Interviewer: The target is an antibiotic biosynthesis monooxygenase, possibly one domain of the full protein, and the binder is an antibody Fv.

Target sequence: MIVRIWRGWTTPANADAYEALLKGEVFPGIFAKRVDGFEAIELLRRDDGDEVEFTTLMWFRDLDAVKAFAGHDYEAAYVPVAARRILKRFDDRSRHHERRAREVPEQRETGKG

Starting heavy-chain and light-chain sequences, each numbered sequentially from its first residue: VH: EVQLQQSGAELVRPGALVKLSCKASGFNFTDSFIHWVKQRPEQGLELIGWIIVKPNFAIYDPKFQDKASITADTSSNTAYLQLSSLTSEDTAVYYCARSQAMFLKYWGQGTTLTVSS VL: DIKMTQSPSSMSASLGESVTITCKASRDINNKLSWYQQKPWKSPKTLIYYADNLDDGVPSRFSGSGSGQDYSLTISSLESDDTATYYCLQFYGLDYTFGSGTKLELK

Here is the predicted structure of the unmutated complex.
């Protein structure tokens, strides 16, 4: 598994618009392409005073799946023109990491008989 | 069934202001994205801009930044296109459209605007 | 901004023929292209989305193809109902550009 990490920042005033754009249009558009080996996307938000930080984590089976999504220069960030009108600043490049472990604690049984 | 019902034809004078409407039904308007498109016979189709309905945030093509104002009213499920300082160049058919997965999937029937002295 | 070159601007063809309309983008748009049919005095109707996906209720004689910068709409077995103007729309980056249109007339 490979994660593709990207960050963008908005002003506080633009943050809700940006989140709505990602969840309502951008993510459904990514799903509609049905890229083989694309597994999941997560959106993280951090309100940081005069900025709001968004982090996307896109999970791919392998690097070939990343290239199918992002093309030959796969580290270049794709930042839509519409997003650039909402964003204050953003990463020019996405970072890719190989997942080496994912550990989940055992679920404790609930006290119901 | 998704429907976008636009307001009727308008005949207006140069320099006036007009507000066109697009009433939505058959989908969650609040979570939607509504686009406005201008069509003149010799110029084809041009995007004016679009709105993220919640939180009522409009995005404009630069050509229309000083011409158009796009708003939405979630209580009436209606999007609006306001055009100011009208000239003969604003004579056109105006469409609203709802995007889905980024492409324009559903279209209103269009509103004809005629700007005439 | 991304420019779209659509060709031909008009064409004539006979019932039962196959025709192809093309759109070329000024850059790779990663299959973010849709095709529309517009009949006189009517709103556009979605035919194809994401370059090659047929929209619901559209006859299978319509098909889309292409990648990168080069995209095509093919109409096989033309019917009288296919007389219309056809447009492509690129939506790469949510930055929308229409092709100039192709007017299809039957001989």
């Amino acid at each position: 598994m490979i994660v593709r990490i990207w960050r963008g920042w908005t002003t506080p005033a633009n943050a809700d618009a940006y989140e709505a754009l990602l969840k309502g249009e951008v993510f459904p558009g990514i799903f509609a392409k049905r890229v083989d080996g694309f597994e999941a996307i997560e959106l993280l938000r951090r309100d940081d005073g005069d900025e709001v930080e968004f982090t996307t984590l896109m999970w791919f089976r392998d690097l070939d799946a990343v290239k199918a999504f992002a093309g030959h220069d796969y580290e270049a960030a794709y930042v839509p023109v519409a997003a650039r009108r909402i964003l204050k600043r953003f990463d020019d490049r996405s970072r890719h990491h190989e997942r080496r472990a994912r550990e989940v604690p055992e679920q404790r049984e609930t006290g119901k008989g | 069934e998704v429907q976008l019902q636009q307001s009727g034809a308008e005949l207006v004078r140069p320099g006036a202001l007009v507000k066109l409407s697009c009433k939505a039904s058959g989908f969650n308007f609040t979570d939607s994205f509504i686009h406005w498109v201008k069509q003149r016979p010799e110029q084809g189709l041009e995007l004016i801009g679009w709105i993220i309905v919640k939180p009522n945030f409009a995005i404009y093509d630069p050509k229309f930044q000083d011409k158009a104002s796009i708003t939405a009213d979630t209580s009436s499920n209606t999007a609006y296109l306001q055009l100011s300082s009208l000239t003969s160049e604003d004579t056109a058919v105006y469409y609203c459209a709802r995007s889905q997965a980024m492409f324009l999937k559903y279209w209103g029937q269009g509103t004809t605007l005629t700007v005439s002295s | 901004d991304i420019k779209m070159t659509q060709s031909p601007s008009s064409m004539s063809a006979s019932l039962g023929e196959s025709v192809t309309i093309t759109c070329k983008a000024s850059r790779d748009i990663n299959n973010k292209l849709s095709w529309y049919q517009q009949k006189p005095w009517k709103s556009p109707k979605t035919l194809i989305y994401y370059a090659d996906n047929l929209d619901d209720g559209v006859p299978s004689r319509f098909s889309g193809s292409g990648s990168g910068q080069d995209y095509s709409l093919t109409i096989s077995s033309l019917e009288s109902d296919d007389t219309a103007t056809y447009y492509c729309l690129q939506f790469y980056g949510l930055d929308y550009t229409f092709g100039s249109g192709t007017k299809l007339e039957l001989k």

The structures are modelled, and every verdict on binding rests on a computed interface score; nothing here is measured. The first candidate carries heavy-chain F57L, a substitution in CDR-H2. If it were made, would you call the result a stronger or weaker binder?

Designer: Weaker, by prediction, so the starting design stays the baseline. F57 packs against the target's N14, A17 and I86, while L57 keeps only I86. Nearby, heavy-chain I52 loses A17 and P55 loses D16. Leucine is smaller than phenylalanine and has no ring, so it probably fills this patch less well.

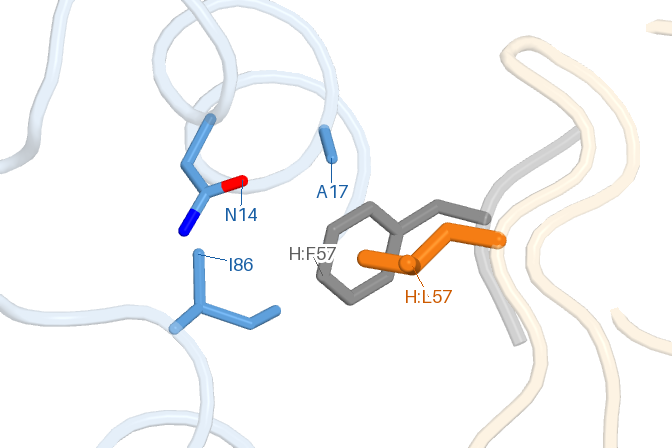
Close-up of heavy-chain F57L beside the target's N14, A17 and I86, with the old side chain in gray, the new one in orange and the target's residues in blue. In every panel, a dashed line is a polar contact in that particular model; the description keeps to bonds found in a majority of the models.

Interviewer: Next is light-chain Y96F, in CDR-L3. What happens to binding of the target when the binder carries it?

Designer: Binding probably stays level, and the baseline is unchanged. Y96 only grazes the target's E25, and F96 has no lasting contact at all. The substitution removes just a hydroxyl, which seems to contribute little here. Two small contacts appear elsewhere, from heavy-chain M102 to V26 and from light-chain K32 to Y78, without shifting the prediction.

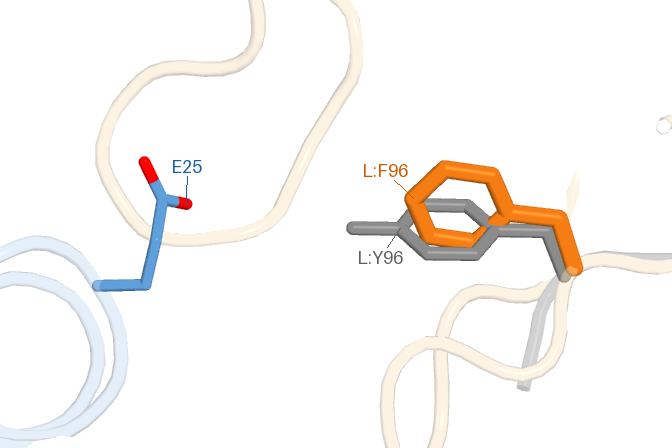
Close-up of light-chain Y96F near the target's E25.

Interviewer: Back to CDR-H2, for heavy-chain I52L. Isoleucine and leucine are the same size and equally greasy. Is the swap likely to make the binder stickier toward the target?

Designer: No, likely much less sticky; the predicted drop is large, and the baseline stands. I52 packs on the target's A17 and L21. With L52, the model doesn't settle on a reliable placement, so there are no new contacts to interpret. Size and greasiness barely change, so the branching of the side chain may be what matters, but that is only an inference.

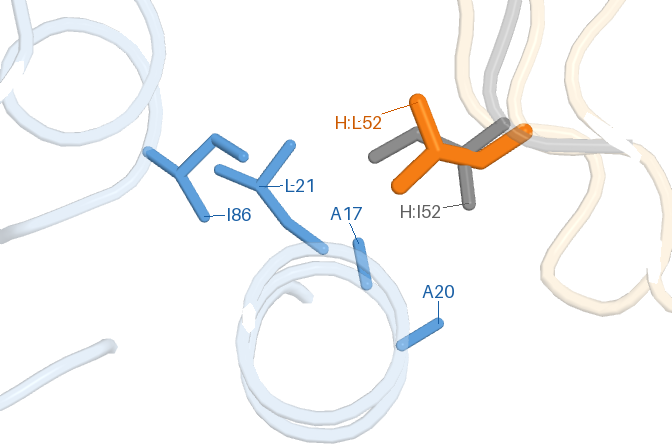
Close-up of heavy-chain I52L with the target's A17, A20, L21 and I86.

Interviewer: The next candidate has light-chain L94W, in CDR-L3. L94 packs on the target's L21 and A82. Would tryptophan there give a stronger or weaker binder?

Designer: Stronger, by prediction, and L94W is carried into the new baseline. W94 keeps L21, gives up A82, and adds Y18, V26 and A83. The likely reason is that a large aromatic side chain covers more of this mostly greasy surface. The neighbors shift too. Heavy-chain A101 gains a backbone hydrogen bond to E25, heavy-chain M102 reaches V26 and light-chain I2 reaches Y78, while heavy-chain W50 loses A82 and light-chain D95 loses V81.

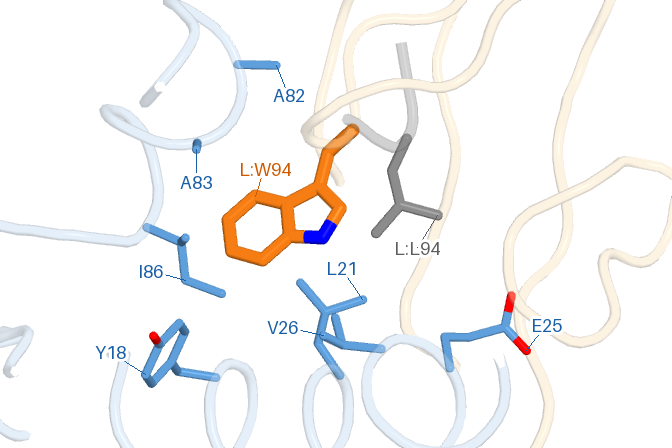
Close-up of light-chain L94W among the target's Y18, L21, E25, V26, A82, A83 and I86.

Interviewer: On that baseline, heavy-chain P55Y goes into CDR-H2. What happens to binding?

Designer: Binding probably improves, and P55Y joins L94W in the baseline. P55 packs on the target's D16 and A17. Y55 holds both and adds A20. Tyrosine is the larger side chain and brings an aromatic ring, so the extra reach along the target's helix is a plausible source of the gain.

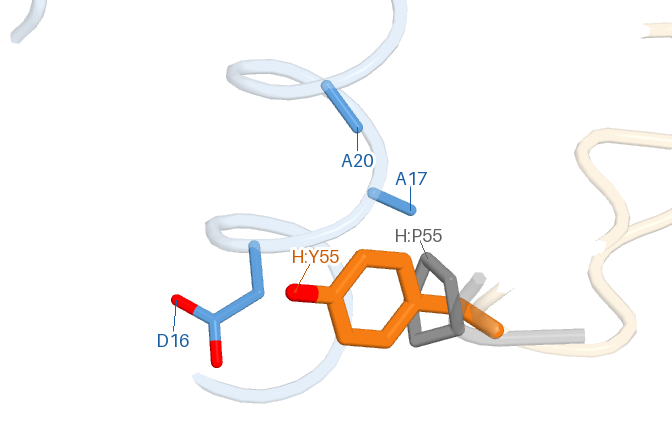
Close-up of heavy-chain P55Y with the target's D16, A17 and A20.

Interviewer: Now light-chain K32Y, in CDR-L1, where the binder's lysine sits close to the target's K33. Is the substitution likely to make the binder stickier?

Designer: Yes, likely stickier, and K32Y enters the baseline as well. K32 hardly touches K33, and the two carry the same positive charge. Y32 has no such charge and packs on K33. There is a cost next door, where light-chain N30 loses one hydrogen bond to K33 and another to the backbone of F69. Removing the like charge may outweigh that, though this candidate alone can't separate losing the lysine from gaining the tyrosine.

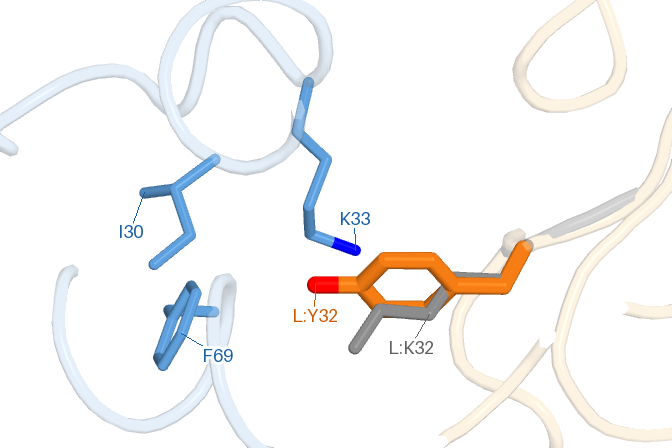
Close-up of light-chain K32Y near the target's I30, K33 and F69.

Interviewer: Light-chain N53S is next, in CDR-L2. N53 makes a hydrogen bond to the target's R34. Stronger or weaker with serine?

Designer: Neither; it is predicted to be comparable to before, and the baseline keeps N53. The shorter S53 loses the hydrogen bond and only brushes R34. That bond therefore seems to add little to the predicted binding.

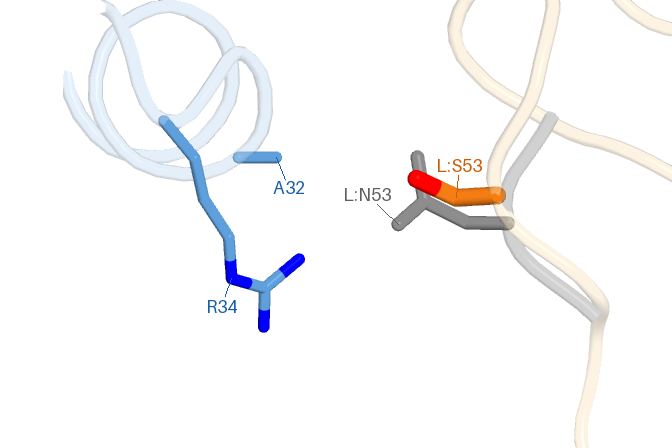
Close-up of light-chain N53S with the target's A32 and R34.

Interviewer: In CDR-L3, light-chain Y92 packs on the target's Y78. What happens to binding with Y92I?

Designer: Binding probably stays level, so Y92 remains in the baseline. I92 still packs on Y78, and light-chain D95 now packs there too. Isoleucine is greasy but not aromatic, which suggests that this spot can do without a ring.

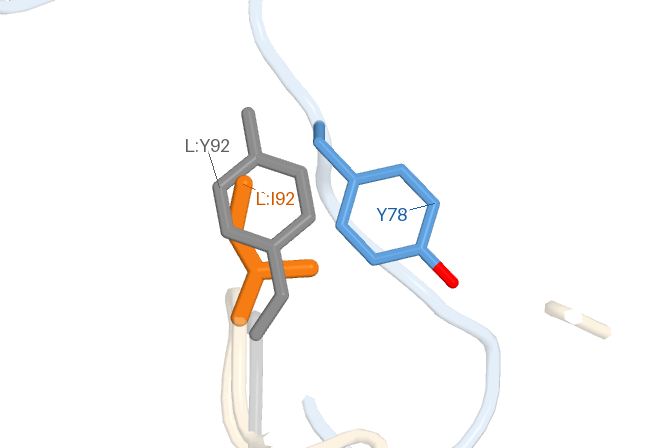
Close-up of light-chain Y92I against the target's Y78.

Interviewer: Light-chain N31D puts a negative charge in CDR-L1, not far from the target's positive K33. Is that likely to make the binder stickier?

Designer: No, likely unchanged, and the baseline stays put. N31 makes only slight contact with K33, and D31 does no better. Opposite charges attract in principle, but no firm contact forms in the model, which may be why the new charge brings no predicted benefit.

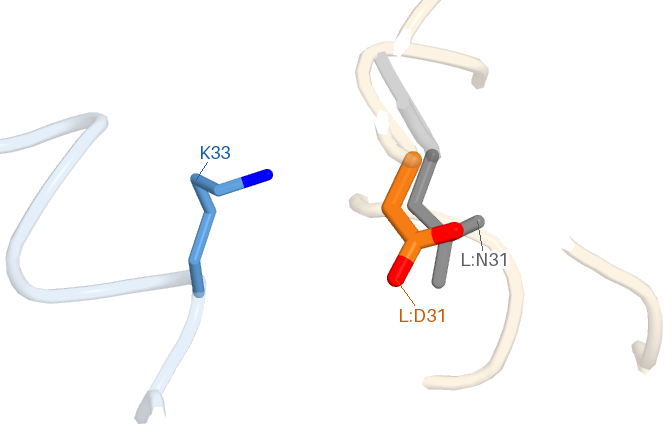
Close-up of light-chain N31D near the target's K33.

Interviewer: Heavy-chain position 52 comes up again, this time with I52F. Would phenylalanine make a stronger or weaker binder?

Designer: Weaker, by prediction, though the drop is smaller than the one predicted for leucine on the earlier baseline. I52 stays. I52 packs on the target's A17 and L21, whereas F52 packs on A20 instead. Around it, heavy-chain F33 loses G24, W50 trades L21 for A82, and F57 loses N14. Heavy-chain I59 gains R85 and light-chain Y32 gains Y78, but those don't make up for it in the prediction. The larger ring probably fits poorly where isoleucine sits.

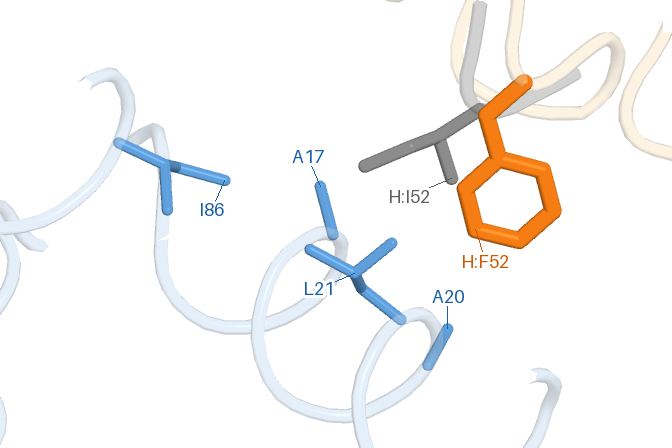
Close-up of heavy-chain I52F with the target's A17, A20, L21 and I86.

Interviewer: In CDR-H3, heavy-chain S99 makes a hydrogen bond to the target's E25. What happens to binding with S99N?

Designer: Binding probably deteriorates, and the baseline keeps S99. The contacts don't readily explain it. N99 still hydrogen-bonds to E25 and packs on it as well, and light-chain Y50 gains a hydrogen bond to the backbone of G29. The only listed loss is heavy-chain I52's packing on L21. Asparagine is bulkier than serine, so crowding is possible, but that is a tentative reading.

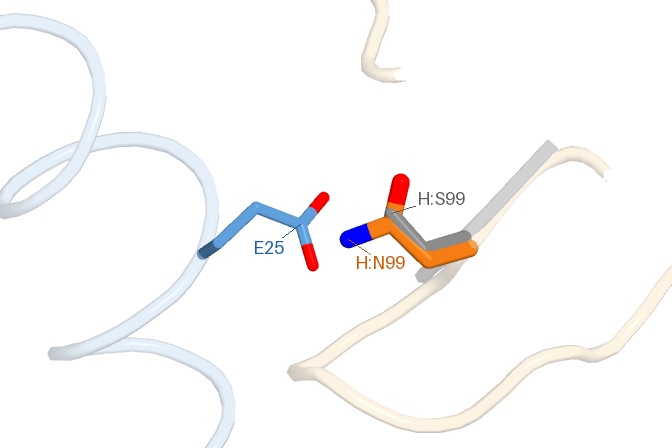
Close-up of heavy-chain S99N beside the target's E25.

Interviewer: Light-chain Y32A trims the tyrosine now at that CDR-L1 position down to a methyl group. Is this likely to make the binder stickier?

Designer: No, likely unchanged, so Y32 stays in the baseline. Y32 packs on the target's K33, and A32 has no lasting contact. Elsewhere, light-chain N30 gains A70 and W94 gains I86, which may offset the loss. The result also sheds light on K32Y: since alanine is predicted to do about as well as tyrosine, the earlier gain probably owes more to removing the lysine than to adding the ring.

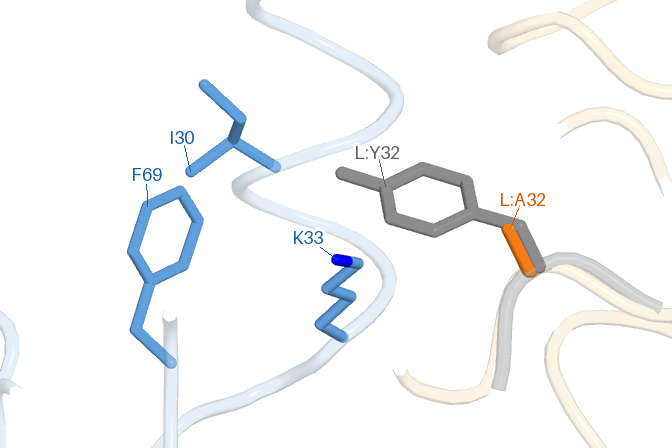
Close-up of light-chain Y32A near the target's I30, K33 and F69.

Interviewer: Light-chain position 92 again, now with Y92D. Stronger or weaker?

Designer: Much weaker, by prediction, and the baseline keeps Y92. Y92 packs on the target's Y78, while D92 just skims Y78 and P80. Other contacts go too: heavy-chain A101 loses its backbone hydrogen bond to E25, light-chain I2 loses Y78 and light-chain Y50 loses G29. Heavy-chain M102 gains G29, and W94 gains P80 and A82, without rescuing the prediction. Isoleucine holds level here and aspartate doesn't, so a small, charged side chain looks like a poor substitute for a greasy one against Y78.

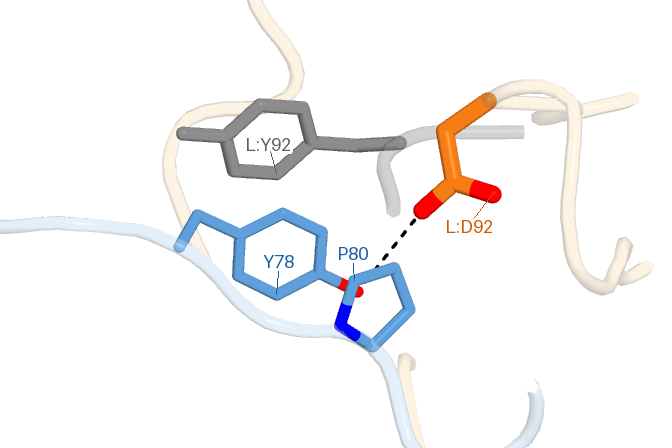
Close-up of light-chain Y92D with the target's Y78 and P80.

Interviewer: Next door, light-chain G93I gives a glycine a sizeable greasy side chain. What happens to binding?

Designer: Binding probably stays level, and G93 remains. G93 has only faint contact with the target's Y78 and P80. I93 packs on both, and light-chain N30 picks up A70. More contact doesn't bring a better prediction here, and the contacts don't show why.

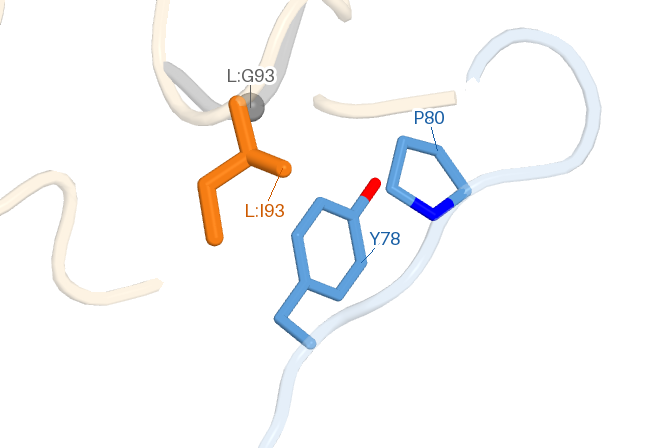
Close-up of light-chain G93I against the target's Y78 and P80.

Interviewer: In CDR-L2, light-chain Y50 packs on the target's G29, A32 and K33. Is Y50K likely to make the binder stickier?

Designer: No, likely far less sticky, so Y50 stays. K50 still packs on G29 and A32 and adds a hydrogen bond to the backbone of G29, but it no longer packs on K33. Putting a positive charge near the target's K33 is the likely problem, in line with the lysine at light-chain position 32. There are also shifts farther away: heavy-chain I52 loses L21, heavy-chain A101 loses its backbone hydrogen bond to E25, and W94 loses A83. Heavy-chain W50, I59 and Y60 gain contacts with A82 or R85, yet the prediction still falls sharply.

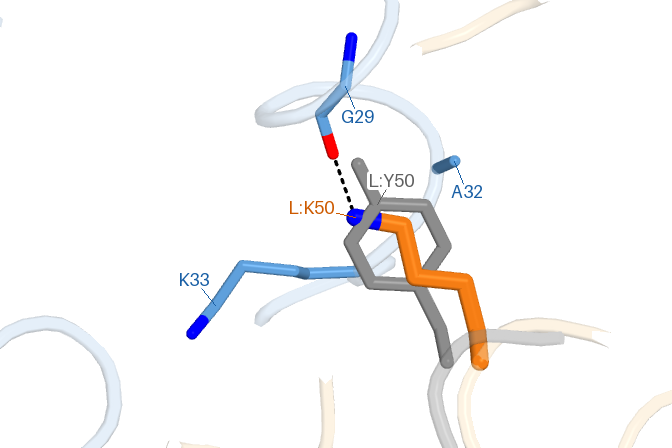
Close-up of light-chain Y50K with the target's G29, A32 and K33.

Interviewer: And light-chain N53Q, a longer version of the same kind of side chain. Stronger or weaker?

Designer: Neither; it is predicted to be comparable, and N53 stays. Q53 keeps the hydrogen bond to the target's R34, packs on R34 and adds a hydrogen bond to the backbone of A32. Light-chain Y50 also gains one to the backbone of G29. As with serine, the prediction hardly responds to what this position does at the target's edge.

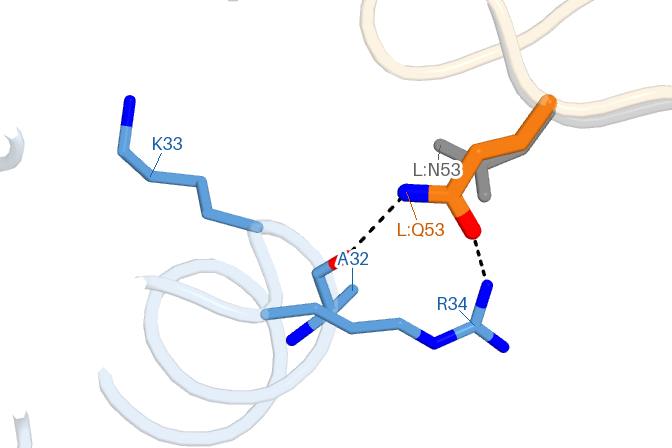
Close-up of light-chain N53Q near the target's A32, K33 and R34.

Interviewer: So which design comes out best overall?

Designer: The baseline carrying light-chain L94W, heavy-chain P55Y and light-chain K32Y. It is predicted to bind far better than the start, and its modelled interface is a confident one.

Final heavy-chain and light-chain sequences: VH: EVQLQQSGAELVRPGALVKLSCKASGFNFTDSFIHWVKQRPEQGLELIGWIIVKYNFAIYDPKFQDKASITADTSSNTAYLQLSSLTSEDTAVYYCARSQAMFLKYWGQGTTLTVSS VL: DIKMTQSPSSMSASLGESVTITCKASRDINNYLSWYQQKPWKSPKTLIYYADNLDDGVPSRFSGSGSGQDYSLTISSLESDDTATYYCLQFYGWDYTFGSGTKLELK

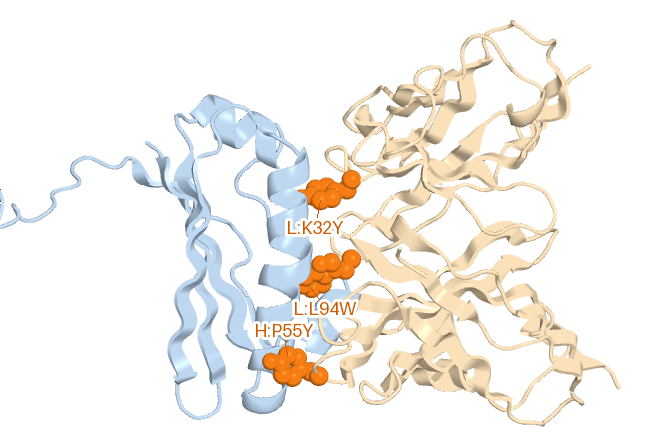
The whole final complex, with the target in pale blue, the binder in pale orange and the side chains that differ from the start as orange spheres.

Interviewer: What does this target want from a binder?

Designer: The predictions favor greasy and aromatic side chains over the helical surface around the target's A17, L21 and V26. At heavy-chain 52 they favor isoleucine, since both leucine and phenylalanine score worse. Heavy-chain 57 favors phenylalanine over leucine, heavy-chain 55 favors tyrosine over proline, and light-chain 94 favors tryptophan over leucine. Heavy-chain F33 and W50 also pack on this surface, but no substitution tests them.

Near the target's K33, the advice is to avoid positive charge. Lysine looks unfavorable at light-chain 32 and very unfavorable at light-chain 50, where tyrosine does well. At 32, tyrosine and alanine are predicted to be about equal, so the ring itself may not matter.

Against the target's Y78, light-chain 92 accepts tyrosine or isoleucine but not aspartate. Beside E25, heavy-chain 99 favors serine over asparagine, for reasons the contacts leave unclear.

Light-chain 31, 53, 93 and 96 look tolerant of the few changes tried. Positions 53 and 93 carry a broader caution: an added contact or hydrogen bond doesn't necessarily mean stronger predicted binding.